The target was an OsmC-like protein from Bacillales, possibly a single domain of it: MAHLKTVWNGSTKGNGTITGDKMDTPIAIPTVSGGSGDGANPTDLLAASAASCYAMTLIALTAARNLPVIGLVMTTEAVNSKDKGLKIIHYPEVSLPESATEEEIKFVERAFNTADMGCHIGNLLKRADAEIKIEGKISLE

The starting antibody Fv, with each chain numbered sequentially, was: VH: EVQLVQSGAEVKKPGESLKISCKASGYSFTSYNIGWVRQMPGKGLEWMGIIYPSESKTRYSPSFQGQVTISADKSISTAYLQWSSLKASDTAMYYCARVDTLSEFSDYWGQGTLVTVSS VL: DIQMTQSPSSLSASVGDRVTITCQASQDVLFFLNWYQQKPGKAPKLLIYDAFFLHTGVPSRFSGSGSGTDFTLTISSLQPEDIATYYCQQTADTDNLTFGQGTKVEIK

Computed backbone of the complex, before any changes:
Amino acid sequence: MAHLKTVWNGSTKGNGTITGDKMDTPIAIPTVSGGSGDGANPTDLLAASAASCYAMTLIALTAARNLPVIGLVMTTEAVNSKDKGLKIIHYPEVSLPESATEEEIKFVERAFNTADMGCHIGNLLKRADAEIKIEGKISLE
Amino acid sequence: EVQLVQSGAEVKKPGESLKISCKASGYSFTSYNIGWVRQMPGKGLEWMGIIYPSESKTRYSPSFQGQVTISADKSISTAYLQWSSLKASDTAMYYCARVDTLSEFSDYWGQGTLVTVSS
Amino acid sequence: DIQMTQSPSSLSASVGDRVTITCQASQDVLFFLNWYQQKPGKAPKLLIYDAFFLHTGVPSRFSGSGSGTDFTLTISSLQPEDIATYYCQQTADTDNLTFGQGTKVEIK
């Protein structure tokens, strides 16, 4: 269960925090909306939620089959507009050793899609008409 | 074309030995695994175990460990299921299936071998 | 061992009906869940693997959903050739790929 406390100081150009046992996040109104821009905005927080859900789902899939994953680096882009709604793109990059088999590589390629289809937060956003796209890459080290 | 062709129906008595076969064709035999599935008359599917032909290694469902032997002969692309001493409760249909190495779905199945064990 | 429970054990529906079959695992299997179709007197046939993906040649009226412990197979418009028993199978436990007990689908 999540317990969060939101504190706001000042007017629209002010700032605040969202705190909990495992979270301490500065928040602010974006400059394009007349705020200070010195903190995360609601779109940033939605994107972070989607990104963490996707990344954790992807890692769990590979771990369950003992794939030799060296690491995951992922960037996420999110745009929320009145005309087109919320659009999110995840760019996961999974690192495997150069000794990885063709079967392991194919599994990770499929896992990019499986994680998207199975991400509970991403699916919640899709029910609200968000678009989510995955641009996966595999690096051999 | 991928095919799994099983040996013909068997009628046996309790205590007899039996070895049934599953011949694979249309793919590289060592690139996939072979699983065995029992279906007792009027009942559902039961997973028995799997062989990795490339490694000659097997894994058995706990219910079948020590009850059967699963083996393969790579030179003729054939997997086997055998009993040293049949029981009447072994009366069932037995299927072999090709099993993906990581995702472990069974995409091609043999036609089945009916084994009848009666006194 | 991971036990798989299907619901219902049997159903009867009309051609064109939407049919749903559920499968519940006794513990978390992530997305490692397959669906098979077995027509009377025939070997099983793979329909869906890894919860979501249609096997080659499977009609698009079949779909899979779910994760963790709860999964659903859906036939969007039941056809006469869909008379069969349907089985789920978990593959999270690679030592024991257990099946559900099956769901028999009949046409009214």

All structures and binding changes here came from a model's predictions of how well each variant fit the target, and none were measured.

## Variant 1: VL L30W and F32I

The paired swaps L30W and F32I, in the first CDR loop of VL, were predicted to be strongly deleterious. VL L30 had only grazed target A60 and A64, while the ring of VL F32 had rested against target L61, A64, R65 and F107, a largely hydrophobic stretch of helical surface.

The variant had no reliable docked pose, so its contacts could not be read. Tryptophan may have been too bulky at position 30, or isoleucine too short to cover what the ring had covered. With both changed together, neither could be singled out.

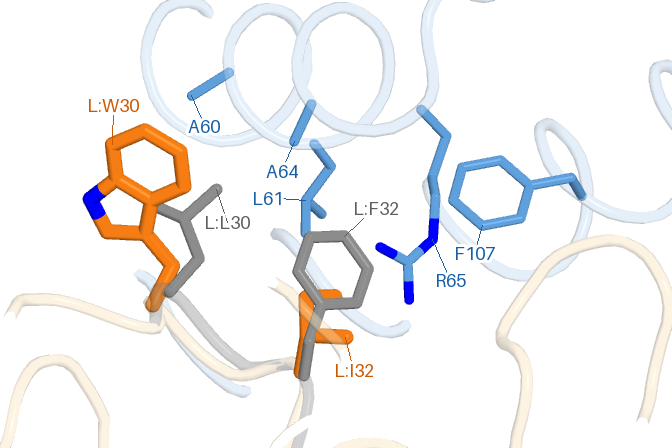
VL L30W and F32I are laid onto the earlier design's pose near target A60, L61, A64, R65 and F107, with old side chains in gray, new ones in orange and target residues in blue. Only one of the repeated predictions is pictured each time, with dashes for its possible hydrogen bonds; a bond that most other predictions lack is treated as absent in the text.

## Variant 2: VL F31I

Computed binding went down with VL F31I. The phenylalanine had lain across target T57, L61, T114 and G118, bridging two helical segments. Glycine has no side chain, so it can leave a shallow hollow that suits a flat ring.

Isoleucine kept the hydrophobic character but was shorter and branched near the backbone, and the model could no longer place the antibody with confidence. The starting interface may have had too little support elsewhere to absorb that change in shape.

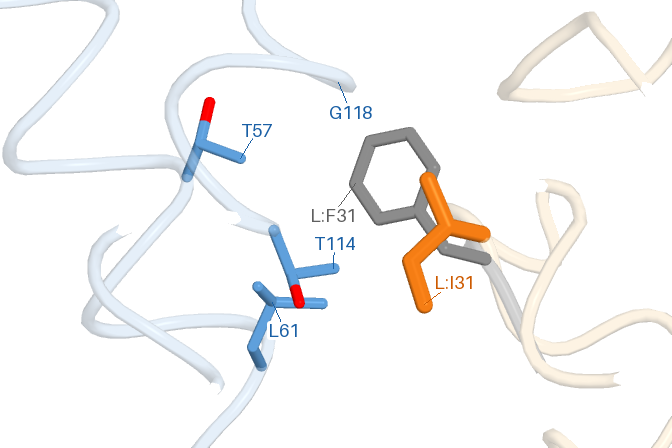
VL F31I is shown with target T57, L61, T114 and G118.

## Variant 3: VH E104Y

VH E104Y, in the third heavy-chain CDR, was predicted to be beneficial. The glutamate had made only glancing contact with target R65 and, despite its opposite charge, formed no steady salt bridge. The tyrosine packed against that arginine.

Arginine offers an aliphatic stem and a flat, positively charged tip, both good partners for an aromatic ring. That probably made tyrosine more useful than a poorly engaged acid. This variant became the working design.

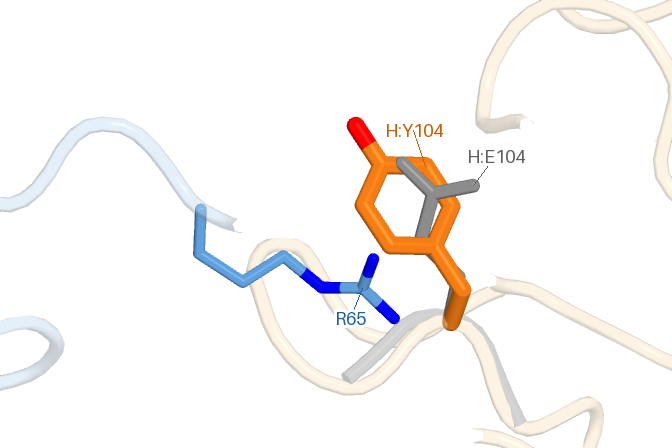
VH E104Y is shown beside target R65.

## Variant 4: VL F31L and F32A

Combining VL F31L with F32A sent computed binding sharply down. In the working design, VL F31 covered target T57, L61, T114 and G118, and VL F32 covered target L61, A64 and R65. No dependable pose emerged once both rings were gone.

Leucine retained much of the hydrophobic bulk, whereas alanine left only a methyl group. The loss at position 32 was therefore the likelier cause, although this pair could not establish that.

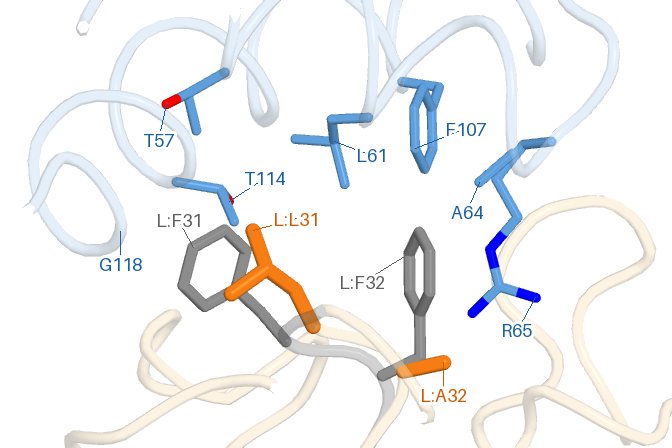
VL F31L and F32A are shown with target T57, L61, A64, R65, F107, T114 and G118.

## Variant 5: VL F31R

VL F31R was predicted to be highly deleterious. The ring's contacts with target T57, L61, T114 and G118 gave way to a complex the model could not settle on. That patch was uncharged and offered no acidic partner, so a long, charged side chain would probably have shed water there with little in return.

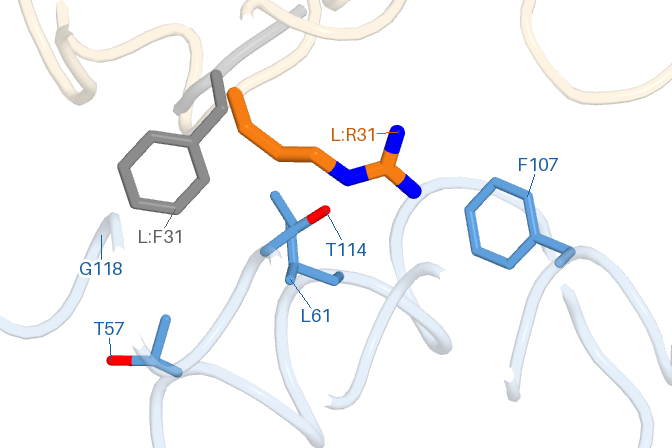
VL F31R is shown near target T57, L61, F107, T114 and G118.

## Variant 6: VL A92Y

With A92Y in the third CDR of VL, computed binding went up. The alanine had just brushed target R65, and the tyrosine reached both target A64 and R65, though still lightly. Nearby, VL F32 picked up packing against target F107.

The new direct contacts were modest, so part of the gain may have come from the larger side chain helping to seat its neighbours. The swap joined VH E104Y in the working design.

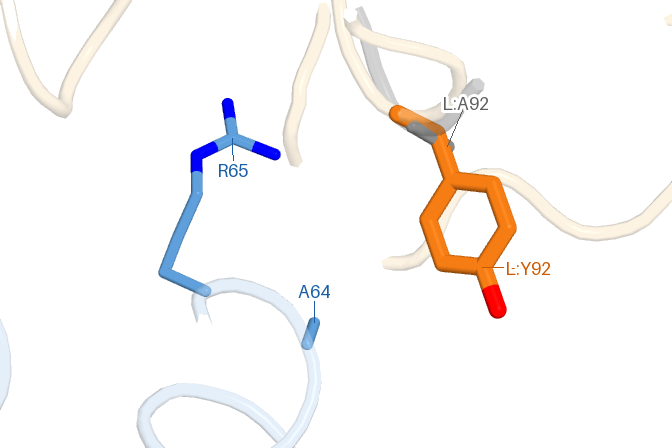
VL A92Y is shown next to target A64 and R65.

## Variant 7: VL F31I and F53A

Together, VL F31I and F53A were predicted to be neutral. VL I31 kept target L61 and T114 but no longer reached target T57 or G118. In the second light-chain CDR, VL F53 had packed on target N113, T114 and M117, and the alanine made no lasting contact. VL L30 did gain packing on target L61.

F31I alone had been deleterious earlier, and the contacts did not fully explain the difference. The tyrosines added since then may have made the interface more forgiving, or F53A may have let it readjust. Neither ring was indispensable in this setting, but the working design kept both.

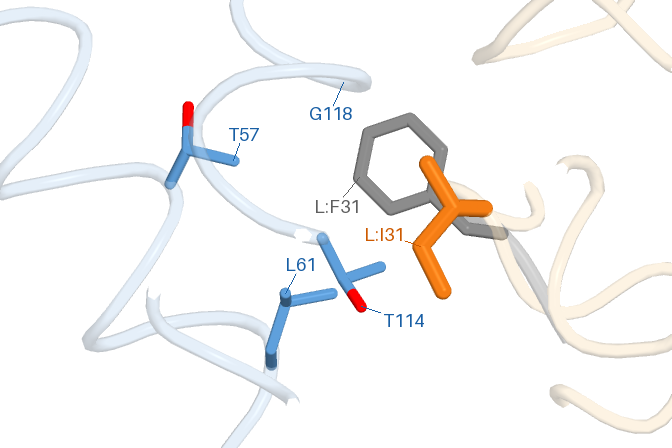
VL F31I is shown with target T57, L61, T114 and G118.

## Variant 8: VL F31N and T91Q

Computed binding fell when VL F31N was paired with T91Q. Like the threonine before it, VL Q91 hydrogen-bonded to target R65, including through the backbone. VL N31 touched target L61 and T114 but gave up target T57 and G118.

Although VL L30 gained contact with target L61, VL F52 lost target G118 and VL F53 lost target T114. A small polar amide plausibly suited this patch less well than a hydrophobic group, but the glutamine could also have contributed. Neither swap was kept.

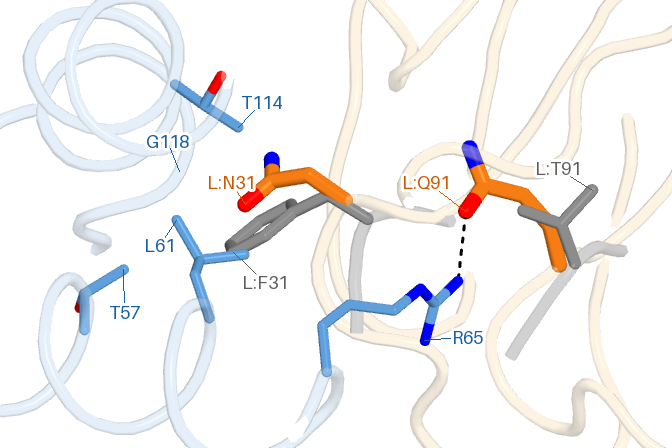
VL F31N and T91Q are shown with target T57, L61, R65, T114 and G118.

## Variant 9: VL F31W

A large drop in computed binding followed VL F31W. The tryptophan touched the same target residues as the phenylalanine, T57, L61, T114 and G118, so the contacts alone did not account for it. The larger indole may have fit awkwardly between the helices. Being aromatic was evidently not enough at this position.

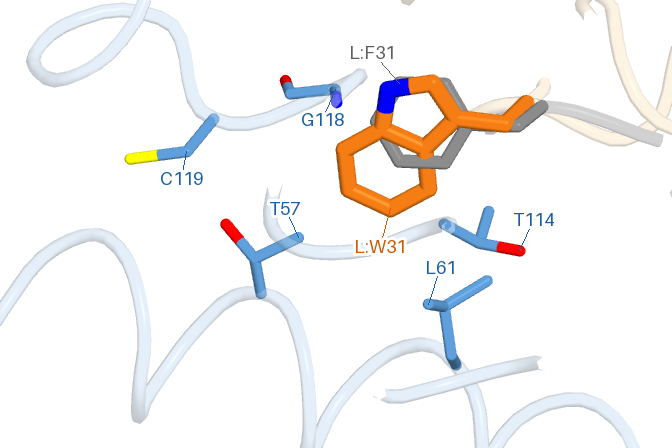
VL F31W is shown among target T57, L61, T114, G118 and C119.

## Variant 10: VH N33E and VL T91V

VH N33E and VL T91V were jointly predicted to be beneficial. Position 33, in the first heavy-chain CDR, had no persistent target contact before or after. Valine at VL 91 preserved threonine's branched shape without its hydroxyl, dropping the side-chain hydrogen bond to target R65 but keeping the backbone one. VL Y92 gained its own backbone hydrogen bond to that arginine.

The loop may have held R65 better through its backbone, or the added negative charge may have favored the nearby basic target residues from a distance. The credit could not be divided, and both swaps entered the working design.

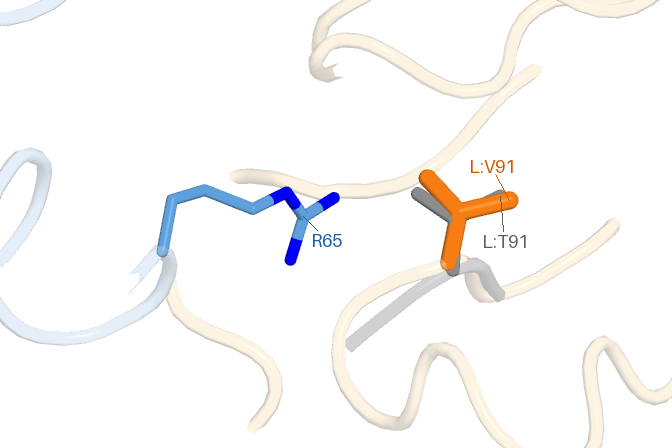
VL T91V is shown beside target R65.

## Variant 11: VH D100E

Computed binding rose with VH D100E, in the third heavy-chain CDR. The aspartate had formed a salt bridge with target R110. Glutamate kept that bridge, packed against the arginine and also formed a salt bridge with target K106.

These basic residues sat about a turn apart on a helix, and the extra methylene probably gave the acid enough reach to serve both. VH T101 also gained packing on target E103, while VL F31 lost target L61. The swap was carried forward.

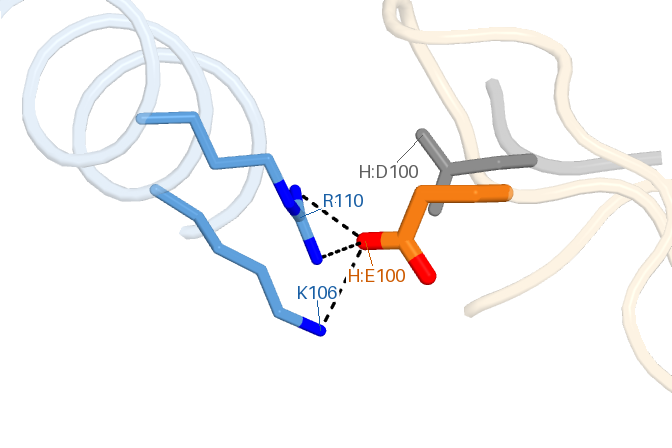
VH D100E is shown with target K106 and R110.

## Variant 12: VL F31L

On its own, VL F31L left computed binding essentially unchanged. The phenylalanine had been touching target T57, T114 and G118, and leucine traded T57 for L61. VL D50 also gained a hydrogen bond and packing with target T114.

A medium-sized hydrophobic side chain apparently sufficed here. This pointed further toward F32A as the problem in variant 4, although the background had since changed. The working design retained F31.

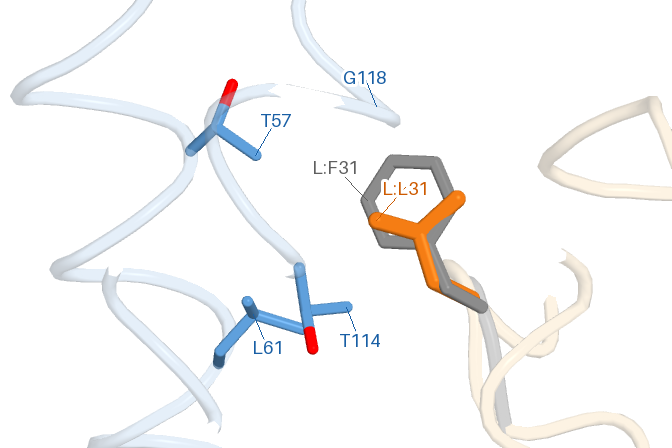
VL F31L is shown with target T57, L61, T114 and G118.

## Variant 13: VL L54P

VL L54P was predicted to be neutral. Neither residue at this position in the second light-chain CDR made steady contact with the target, although VL F31 regained target L61. Proline restricts the backbone, but the loop seemed to accommodate it. The swap was not adopted.

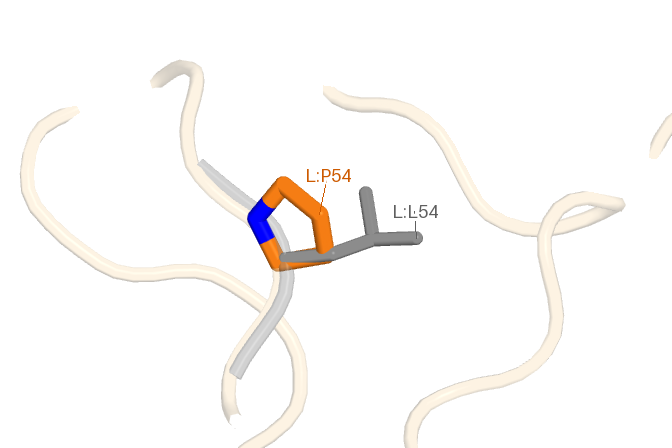
VL L54P is shown, with no target residue close enough to draw.

## Variant 14: VH T101I

Computed binding held about level with VH T101I. Threonine and isoleucine both packed on target E103, and neighbouring VH L102 added packing on target R65. Extra hydrophobic bulk probably had little to offer beside a charged glutamate, and the threonine stayed.

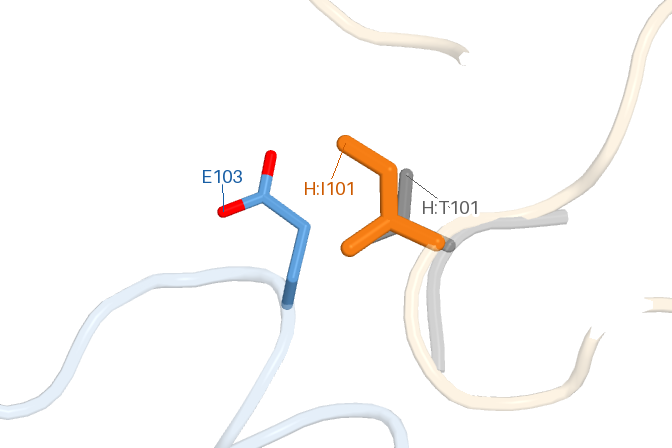
VH T101I is shown next to target E103.

## Variant 15: VL H55Q

The prediction for VL H55Q was neutral. Neither histidine nor glutamine engaged the target from this spot in the second light-chain CDR, which fit the lack of effect. The working design was left as it was.

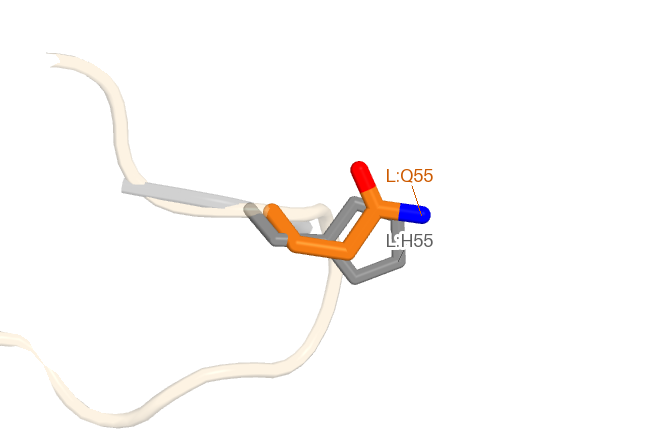
VL H55Q is shown, with no target residue near enough to appear.

## The final design and what the target favored

The best design was variant 11, which carried VH N33E, D100E and E104Y with VL T91V and A92Y: VH: EVQLVQSGAEVKKPGESLKISCKASGYSFTSYEIGWVRQMPGKGLEWMGIIYPSESKTRYSPSFQGQVTISADKSISTAYLQWSSLKASDTAMYYCARVETLSYFSDYWGQGTLVTVSS VL: DIQMTQSPSSLSASVGDRVTITCQASQDVLFFLNWYQQKPGKAPKLLIYDAFFLHTGVPSRFSGSGSGTDFTLTISSLQPEDIATYYCQQVYDTDNLTFGQGTKVEIK

Its interface was modelled with confidence, and its predicted binding was far better than that of the starting Fv.

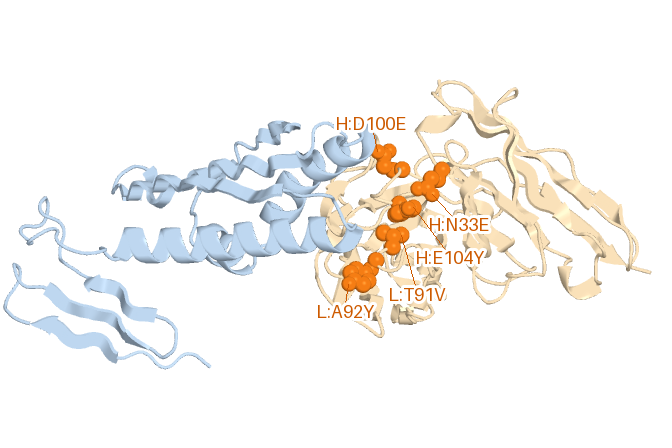
The whole final complex is shown with the target in pale blue, the binder in pale orange and the side chains that differ from the start as orange spheres.

The predictions favored surrounding target R65 with packing and backbone hydrogen bonds. VH Y104, VL F32 and VL T94 packed against it, while VH L102, VL V91 and VL Y92 supplied the backbone bonds. Tyrosine was preferred over the original residue at both VH 104 and VL 92. At target K106 and R110, the favored partner was an acid with enough reach, glutamate at VH 100, with VH F105 also packing on R110.

The remaining helical surface favored hydrophobic side chains of suitable size. VL F32 covered target L61, A64 and F107, and both variants that replaced it fared much worse, though each carried another swap. VL 31 suited phenylalanine or leucine, with isoleucine tolerated only in a later design that also carried F53A. VL F52 and F53 covered the area around target M117, although F53 appeared dispensable in that combination.

The predictions argued against arginine or tryptophan at VL 31, less firmly against asparagine there, and against shrinking VL 32. The swaps tried at VL 54, VL 55 and VH 101 offered nothing, and the computed gains came mainly with better engagement of target R65, K106 and R110.